The target is a DUF5666 domain-containing protein from the Bacteroidota/Chlorobiota group, possibly a single domain of it: MNNFNKFALALFILFNVFSIYAQQEAFTITEGGQSTICGRIVIVDAIWMQEGYIHCDISILKKQYSKPVTGGYKTGDEITITSEPGCTYYINSITKTGDVKSKGSVTLSKTPPENGIEIFKDKLIQEENNTYRIGDYSWFVSAIRNENGGPTAYISITRNTAETDNLILVSGSVVWMGDRLYKVETVTARSEFIKTDPERIYEPLPGKIEYKALSEFLNER

The starting design is a 65-residue minibinder: SIEEKVDFINSLPEAAKVAAREIHAEKYGIQIPPEHPDLSEKDKKILLEELPEDLKEAAKEYLKQ

Predicted structure:
Amino acid sequence: MNNFNKFALALFILFNVFSIYAQQEAFTITEGGQSTICGRIVIVDAIWMQEGYIHCDISILKKQYSKPVTGGYKTGDEITITSEPGCTYYINSITKTGDVKSKGSVTLSKTPPENGIEIFKDKLIQEENNTYRIGDYSWFVSAIRNENGGPTAYISITRNTAETDNLILVSGSVVWMGDRLYKVETVTARSEFIKTDPERIYEPLPGKIEYKALSEFLNER
Amino acid sequence: SIEEKVDFINSLPEAAKVAAREIHAEKYGIQIPPEHPDLSEKDKKILLEELPEDLKEAAKEYLKQ
């Protein structure tokens, strides 16, 4: 049996075992936090952006104070906590809030994101008050305001703590983010309270920016 | 293509790579965090001689700063 057939068989067996042990479990772990999964300590060490993708660093320990096994992961990756059946999870989502010191979270799930469709992070969503790290940069969406030309995002960019700069992004803006070009598809300002029912309290939805990685800048400039 | 241009820029030595992105951004009104890297004479030669033709004038202007 050649290596390709062995790989295909192993993948098939894994899917079947995953279905048998699938308790539809999902674990959400905050940045710097931990959870016990399959008898291991699983720690989300950091969440950061590299080359337009959100990444997380995850450490797996056999027990407290053991030497960790550490890896970097992106949404859609598989992570094997142990070799036991049912102990492989997908990185189902990675989130990061806008405050520079705010903690993000990683959700591990037995369900793949988008039902097994290959996850290209062609699209990045950054909410108001989110901070992403791209190399030595911190990108902070400080405000999204409705302006005459449409919703406008204000980005504070900090490099080496001593230096801050600013970008102003609108729908259609193109931006270098790490080693990739992105187009701003949509900028959405924060929703306001709407008092259509005086007995309900409406939480405003945060503003957000939706970026799309440009695989092709066909005629743009 | 633009993908080829981006790949070329990303293949450059670190300082030249960063400067090339800034030159590209200035030429086409693209947003970029400014770094203004310290450039060696080798880096400057790369920017003046190896960038795509549409960026060479922008490179000259960039290096005046």

The site combines target strands, carrying Y137, W139, I157, V174, V175, W176 and L181, with loops carrying D179 and S215 to R221. The binder meets it with its first two helices and the loop that follows, from I30 to E35. All structures and outcomes here reflect how a prediction model sees the interface, and none comes from the lab. Each trial mutates the parent sequence, meaning the best design so far, and is compared with it.

Trial 1, Q31N, is predicted to be neutral. Both binder loop residues pack against target L167, L169 and V175 and pair their backbone with V174 and W176. Asparagine adds a hydrogen bond to the V174 backbone, while binder E35 loses its packing on target R159. The backbone pairing may matter more than side-chain length. Q31 stays.

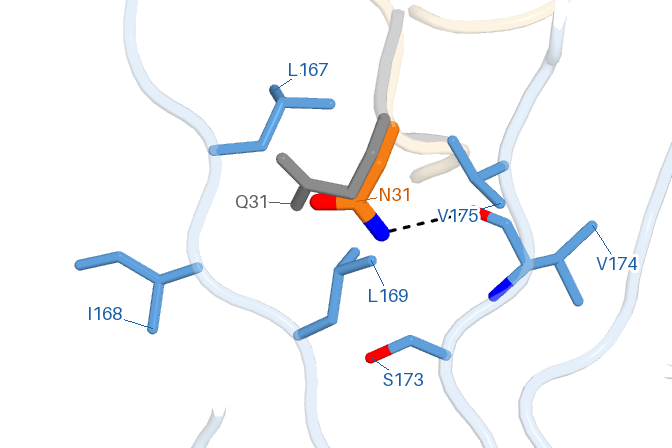
Q31N beside target L167, L169, V174 and V175, with the old side chain gray, the new one orange and target residues blue. These views use one predicted model apiece and draw its polar contacts as dashes; only those that persist from model to model count as bonds in the text.

In trial 2, H24Y makes predicted affinity much lower. The histidine, on helix 2, packs against target W176 and hydrogen-bonds to it, whereas the tyrosine variant cannot be placed reliably. A larger ring without histidine's nitrogens probably cannot reproduce that fit.

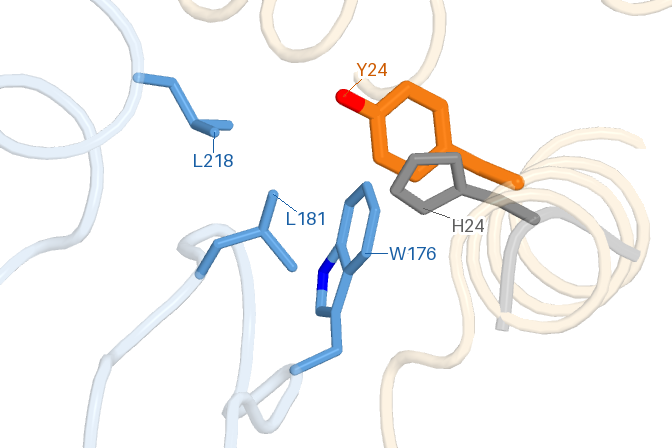
H24Y with target W176, L181 and L218.

Trial 3, V6R+Y28W+P34Y, is predicted to be deleterious, and the binder shifts on the target. On helix 1, V6 rests on target W176 and L181, but arginine only grazes W176 and D179. W28 keeps the R221 contact and adds E220, while Y34 largely loses proline's contact with D165. Putting a charge on a hydrophobic patch is a plausible cost, though the mutations are not separated.

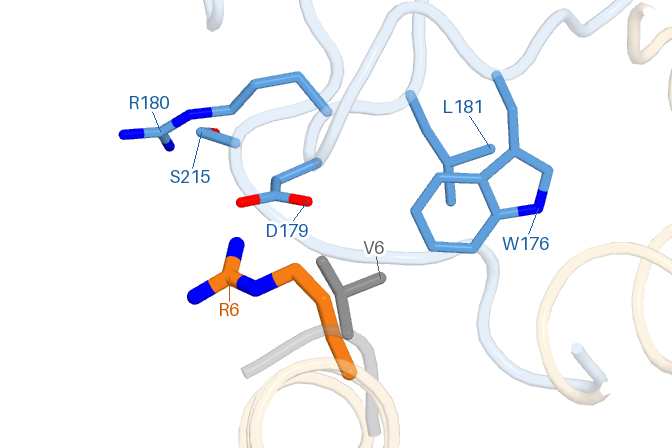
V6R among target W176, D179 and L181.

With P34K, trial 4 gives higher predicted affinity. The binder's loop proline packs against target D165, and lysine instead hydrogen-bonds to it through the backbone. Unlike proline, lysine has a backbone NH to donate, which may explain the gain; no salt bridge appears. This variant becomes the parent sequence, in which binder P33 lies against target W139, I157 and L167.

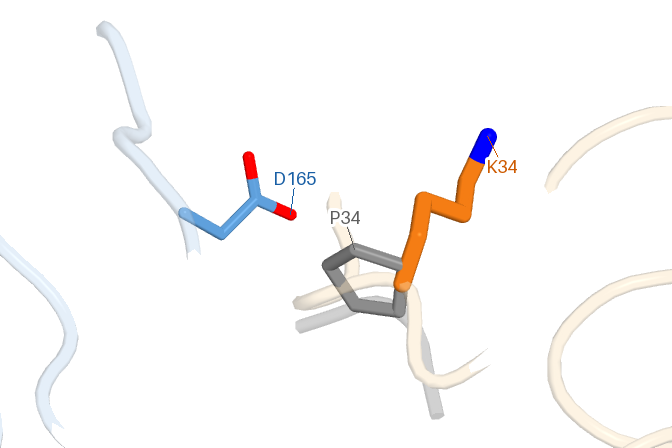
P34K next to target D165.

Trial 5, R21A+P33K+E35V, is predicted to be strongly deleterious and yields no dependable binding arrangement. It removes the packing of R21, on helix 2, against target W176 and D179, puts a charge at P33's hydrophobic contact, and gives up E35's hydrogen bond to Y137. Any of these could contribute.

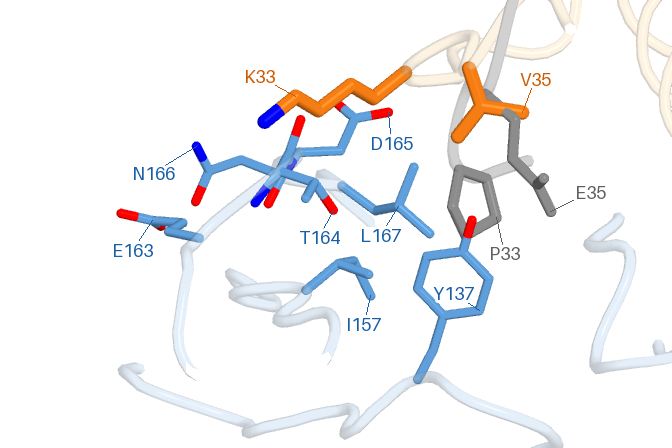
P33K+E35V laid onto the parent's pose, near target Y137, I157 and L167.

Predicted affinity is lower for I2K in trial 6. Near the start of helix 1, the isoleucine packs on target R221, and lysine touches E220 instead. It forms no salt bridge there, so it may give up nonpolar contact for little return.

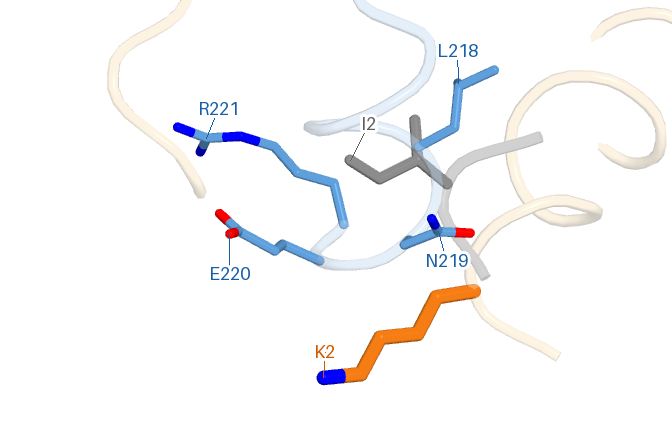
I2K near target L218, E220 and R221, with the old binder laid onto the new pose.

Trial 7 combines I9V+R21E+E35I, and predicted affinity is far lower, with the binder's position left uncertain. I9 only brushes target W176, but R21 packs on both W176 and D179, where a glutamate could be repelled. Isoleucine at 35 also cannot keep the side-chain hydrogen bond to Y137. The individual costs are unknown.

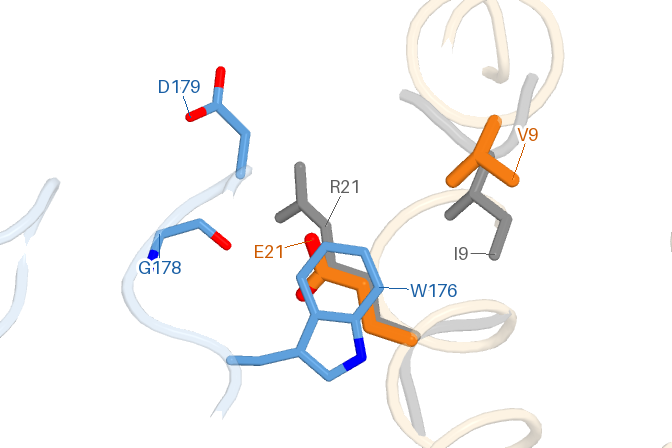
R21E+I9V laid onto the parent's pose, beside target W176, G178 and D179.

In trial 8, N10Q+K34Y+E35K is predicted to be highly deleterious. On helix 1, N10 hydrogen-bonds to the backbone of target D179, and the longer glutamine keeps only the packing. Y34 preserves the backbone bond to D165. K35 trades the Y137 bond for a salt bridge with D136, but sits close to the like charge of R159. Binder Q31 gains a bond to the I168 backbone and P33 leaves L167. The new bonds apparently fail to offset the losses.

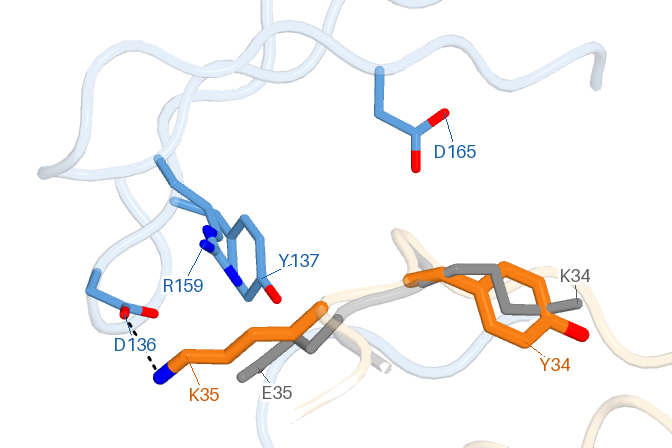
E35K+K34Y with target D136, Y137, R159 and D165.

P33M, in trial 9, sharply lowers predicted affinity, and no trustworthy complex emerges. Methionine is hydrophobic enough for target W139, I157 and L167, which suggests that proline's compact ring or its restraint on the binder loop is what counts.

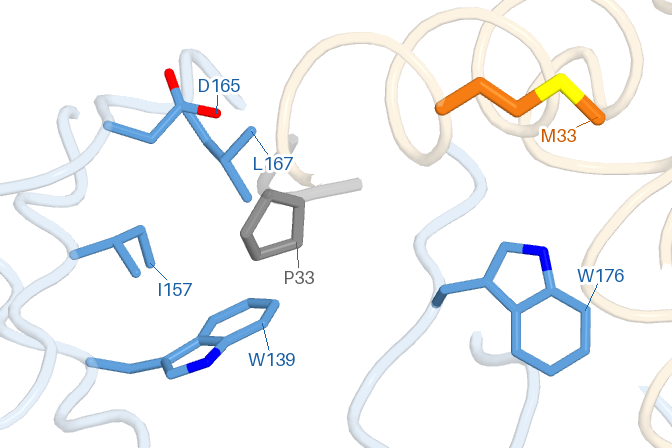
P33M laid onto the parent's pose, near target W139, I157 and L167.

Trial 10 tests N10R, which is predicted to be severely deleterious. The model finds no convincing placement. Although target D179 is acidic, the binder's asparagine bonds to its backbone, and a long cationic side chain is probably a poor substitute at that distance.

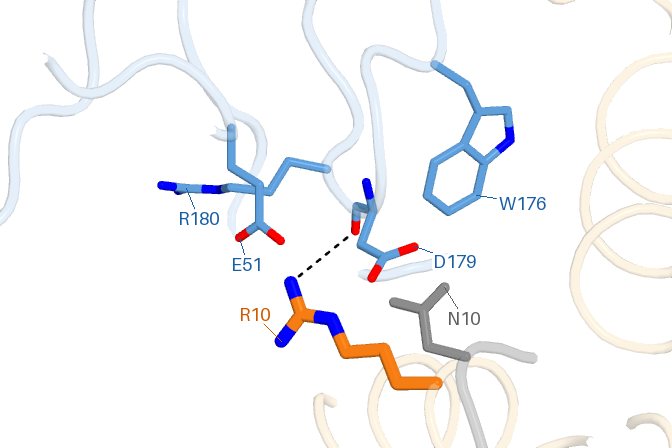
N10R with target W176, D179 and R180.

For P33A in trial 11, predicted affinity is again much lower and the pose unresolved. Alanine should not crowd target W139, I157 or L167, so excess bulk cannot be the whole explanation at this position. It offers less surface than proline and frees the backbone.

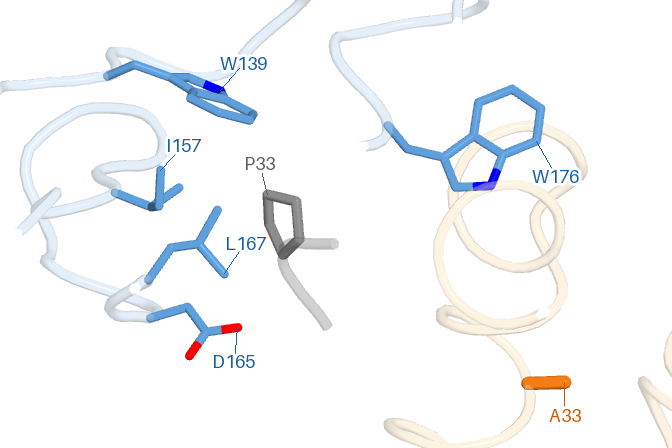
P33A laid onto the parent's pose, facing target W139, I157 and L167.

Trial 12, I30A, is predicted to be strongly deleterious, also without a reliable pose. This binder loop isoleucine covers target V174, V175 and L181, and a methyl group likely leaves that hydrophobic patch unfilled.

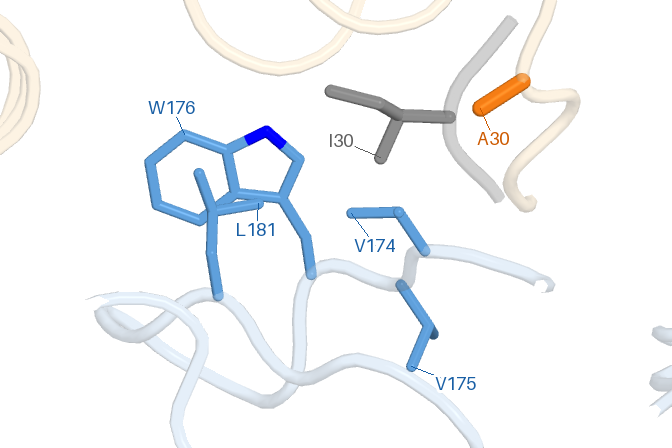
I30A laid onto the parent's pose, by target V174, V175 and L181.

In trial 13, I32Q brings a large drop in predicted affinity. Glutamine still packs on target W176, as the loop isoleucine does. Elsewhere, binder K5 reaches R221, and the L167 contact passes from P33 to Q31. These changes explain little, though a polar amide may suit the tryptophan less well than a branched hydrocarbon.

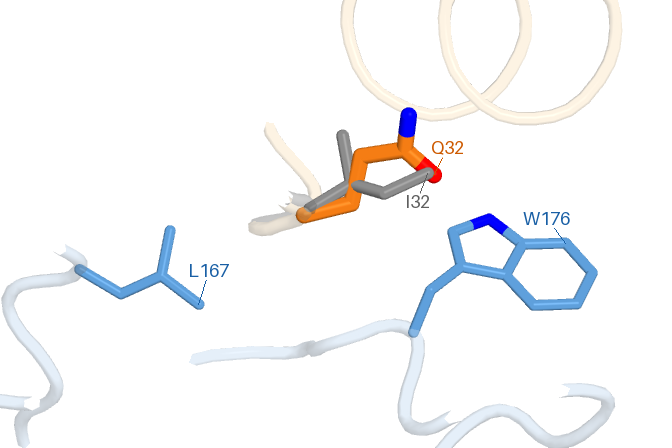
I32Q with target L167 and W176.

N10K, in trial 14, is predicted to be heavily deleterious. Lysine packs on target D179 but loses the bond to its backbone and approaches the positive R180. Binder I9 gains packing on W176, apparently without compensating. As with glutamine and arginine, asparagine's short reach seems hard to replace.

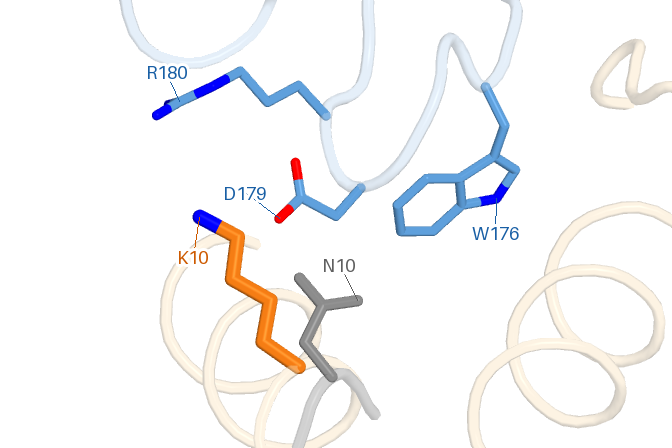
N10K beside target W176, D179 and R180.

Trial 15, A25G+I30V+K34L, has far lower predicted affinity. Glycine loses alanine's faint contact with target W176 and may loosen helix 2. V30 holds V174 and V175 but exchanges L181 for W176. L34 keeps the backbone bond to D165, and Q31 gains one to the I168 backbone. Underfilling position 30 would agree with I30A, but this trial does not isolate it.

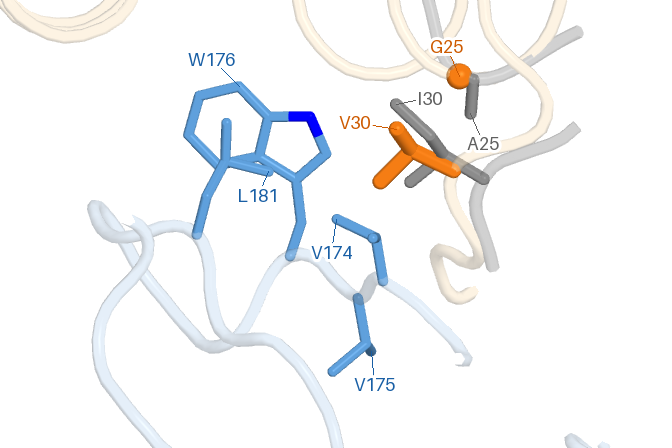
I30V+A25G near target V174, V175, W176 and L181.

In trial 16, I2A+P33W+E35R is predicted to be deleterious. A2 touches target L218 in place of R221. W33 keeps I157 but moves from W139 and L167 to Y137, R159 and D165, while binder Q31 picks up L167. R35 retains the Y137 hydrogen bond but lies near positive R159. The pose survives, unlike with the other P33 substitutions so far, perhaps because tryptophan finds alternative packing.

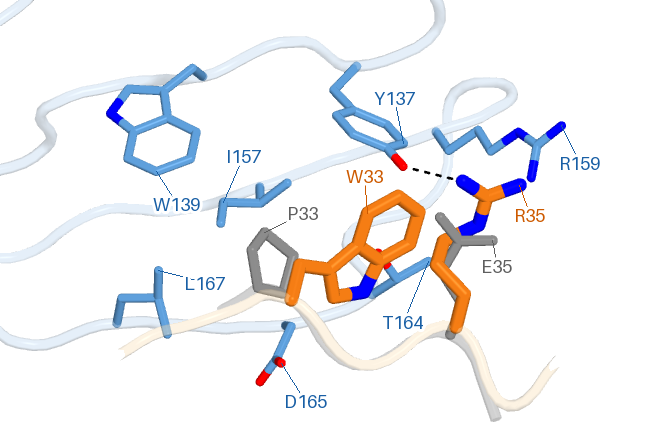
P33W+E35R among target Y137, W139, I157, R159 and D165.

Trial 17, I2L+V18I+E22Q, is predicted to be beneficial. Leucine leaves target R221 for a hydrophobic cluster of L181, L214, F217 and L218, and binder K34 adds packing on D165. Positions 18 and 22, on helix 2, make no lasting target contact before or after. L2 is therefore the likeliest source of the gain, although indirect effects of the other mutations remain possible. All three enter the parent sequence.

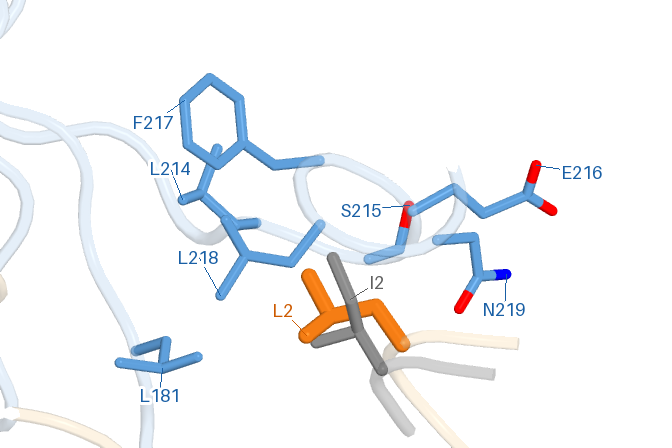
I2L with target L181, L214, F217 and L218.

With P33F in trial 18, predicted affinity is far lower and the binder has no well-defined placement. An aromatic ring might seem suited to target W139, I157 and L167, but it presumably reproduces neither proline's shape nor its backbone constraint.

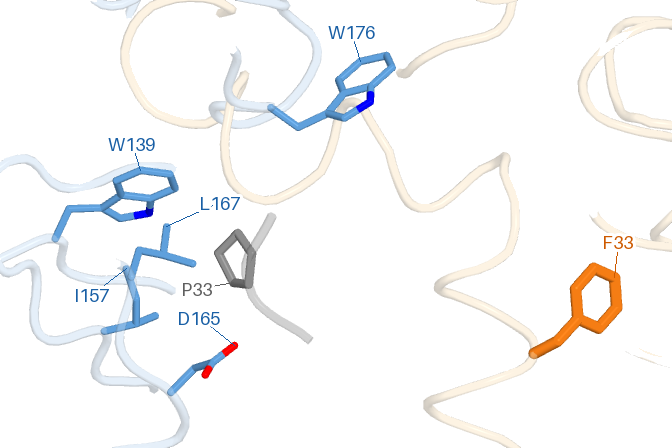
P33F laid onto the parent's pose, near target W139, I157 and L167.

The best design comes from trial 17 and carries I2L+V18I+E22Q+P34K: SLEEKVDFINSLPEAAKIAARQIHAEKYGIQIPKEHPDLSEKDKKILLEELPEDLKEAAKEYLKQ

Its predicted affinity is much higher than the starting design's, and its interface is modelled with confidence, including a salt bridge between binder R21 and target D179.

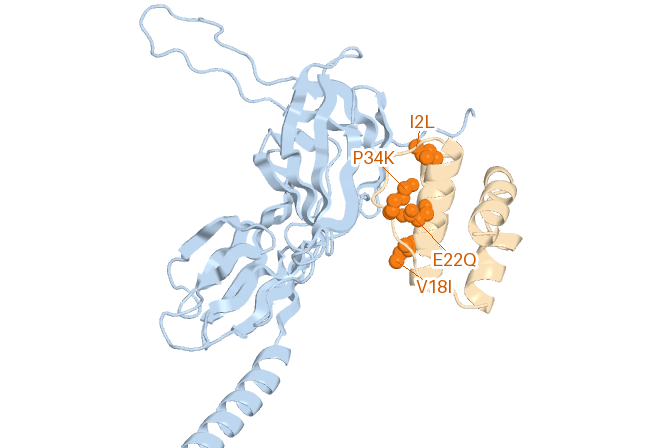
The whole final complex, with the target pale blue, the binder pale orange and side chains that differ from the start as orange spheres.

The predictions favor a binder that surrounds target W176 and covers the hydrophobic surfaces beside it. Single mutations support keeping H24 hydrogen-bonded to W176, nonpolar I32 against it, I30 filling the V174, V175 and L181 patch, and N10 reaching the D179 backbone. They also support proline at binder position 33, against W139, I157 and L167, and lysine over proline at 34, where the backbone bonds to D165. Position 31 accepts glutamine or asparagine with its backbone pairing intact.

Evidence from combined mutations is less direct, but favors leucine at binder position 2 in the L214, F217 and L218 cluster, valine at 6, arginine at 21 beside D179, and glutamate at 35 bonded to Y137. The predictions discourage replacing P33, shrinking I30, lengthening N10, enlarging H24, putting polar or charged groups on the hydrophobic contacts, and placing positive charge beside target R159 or R180.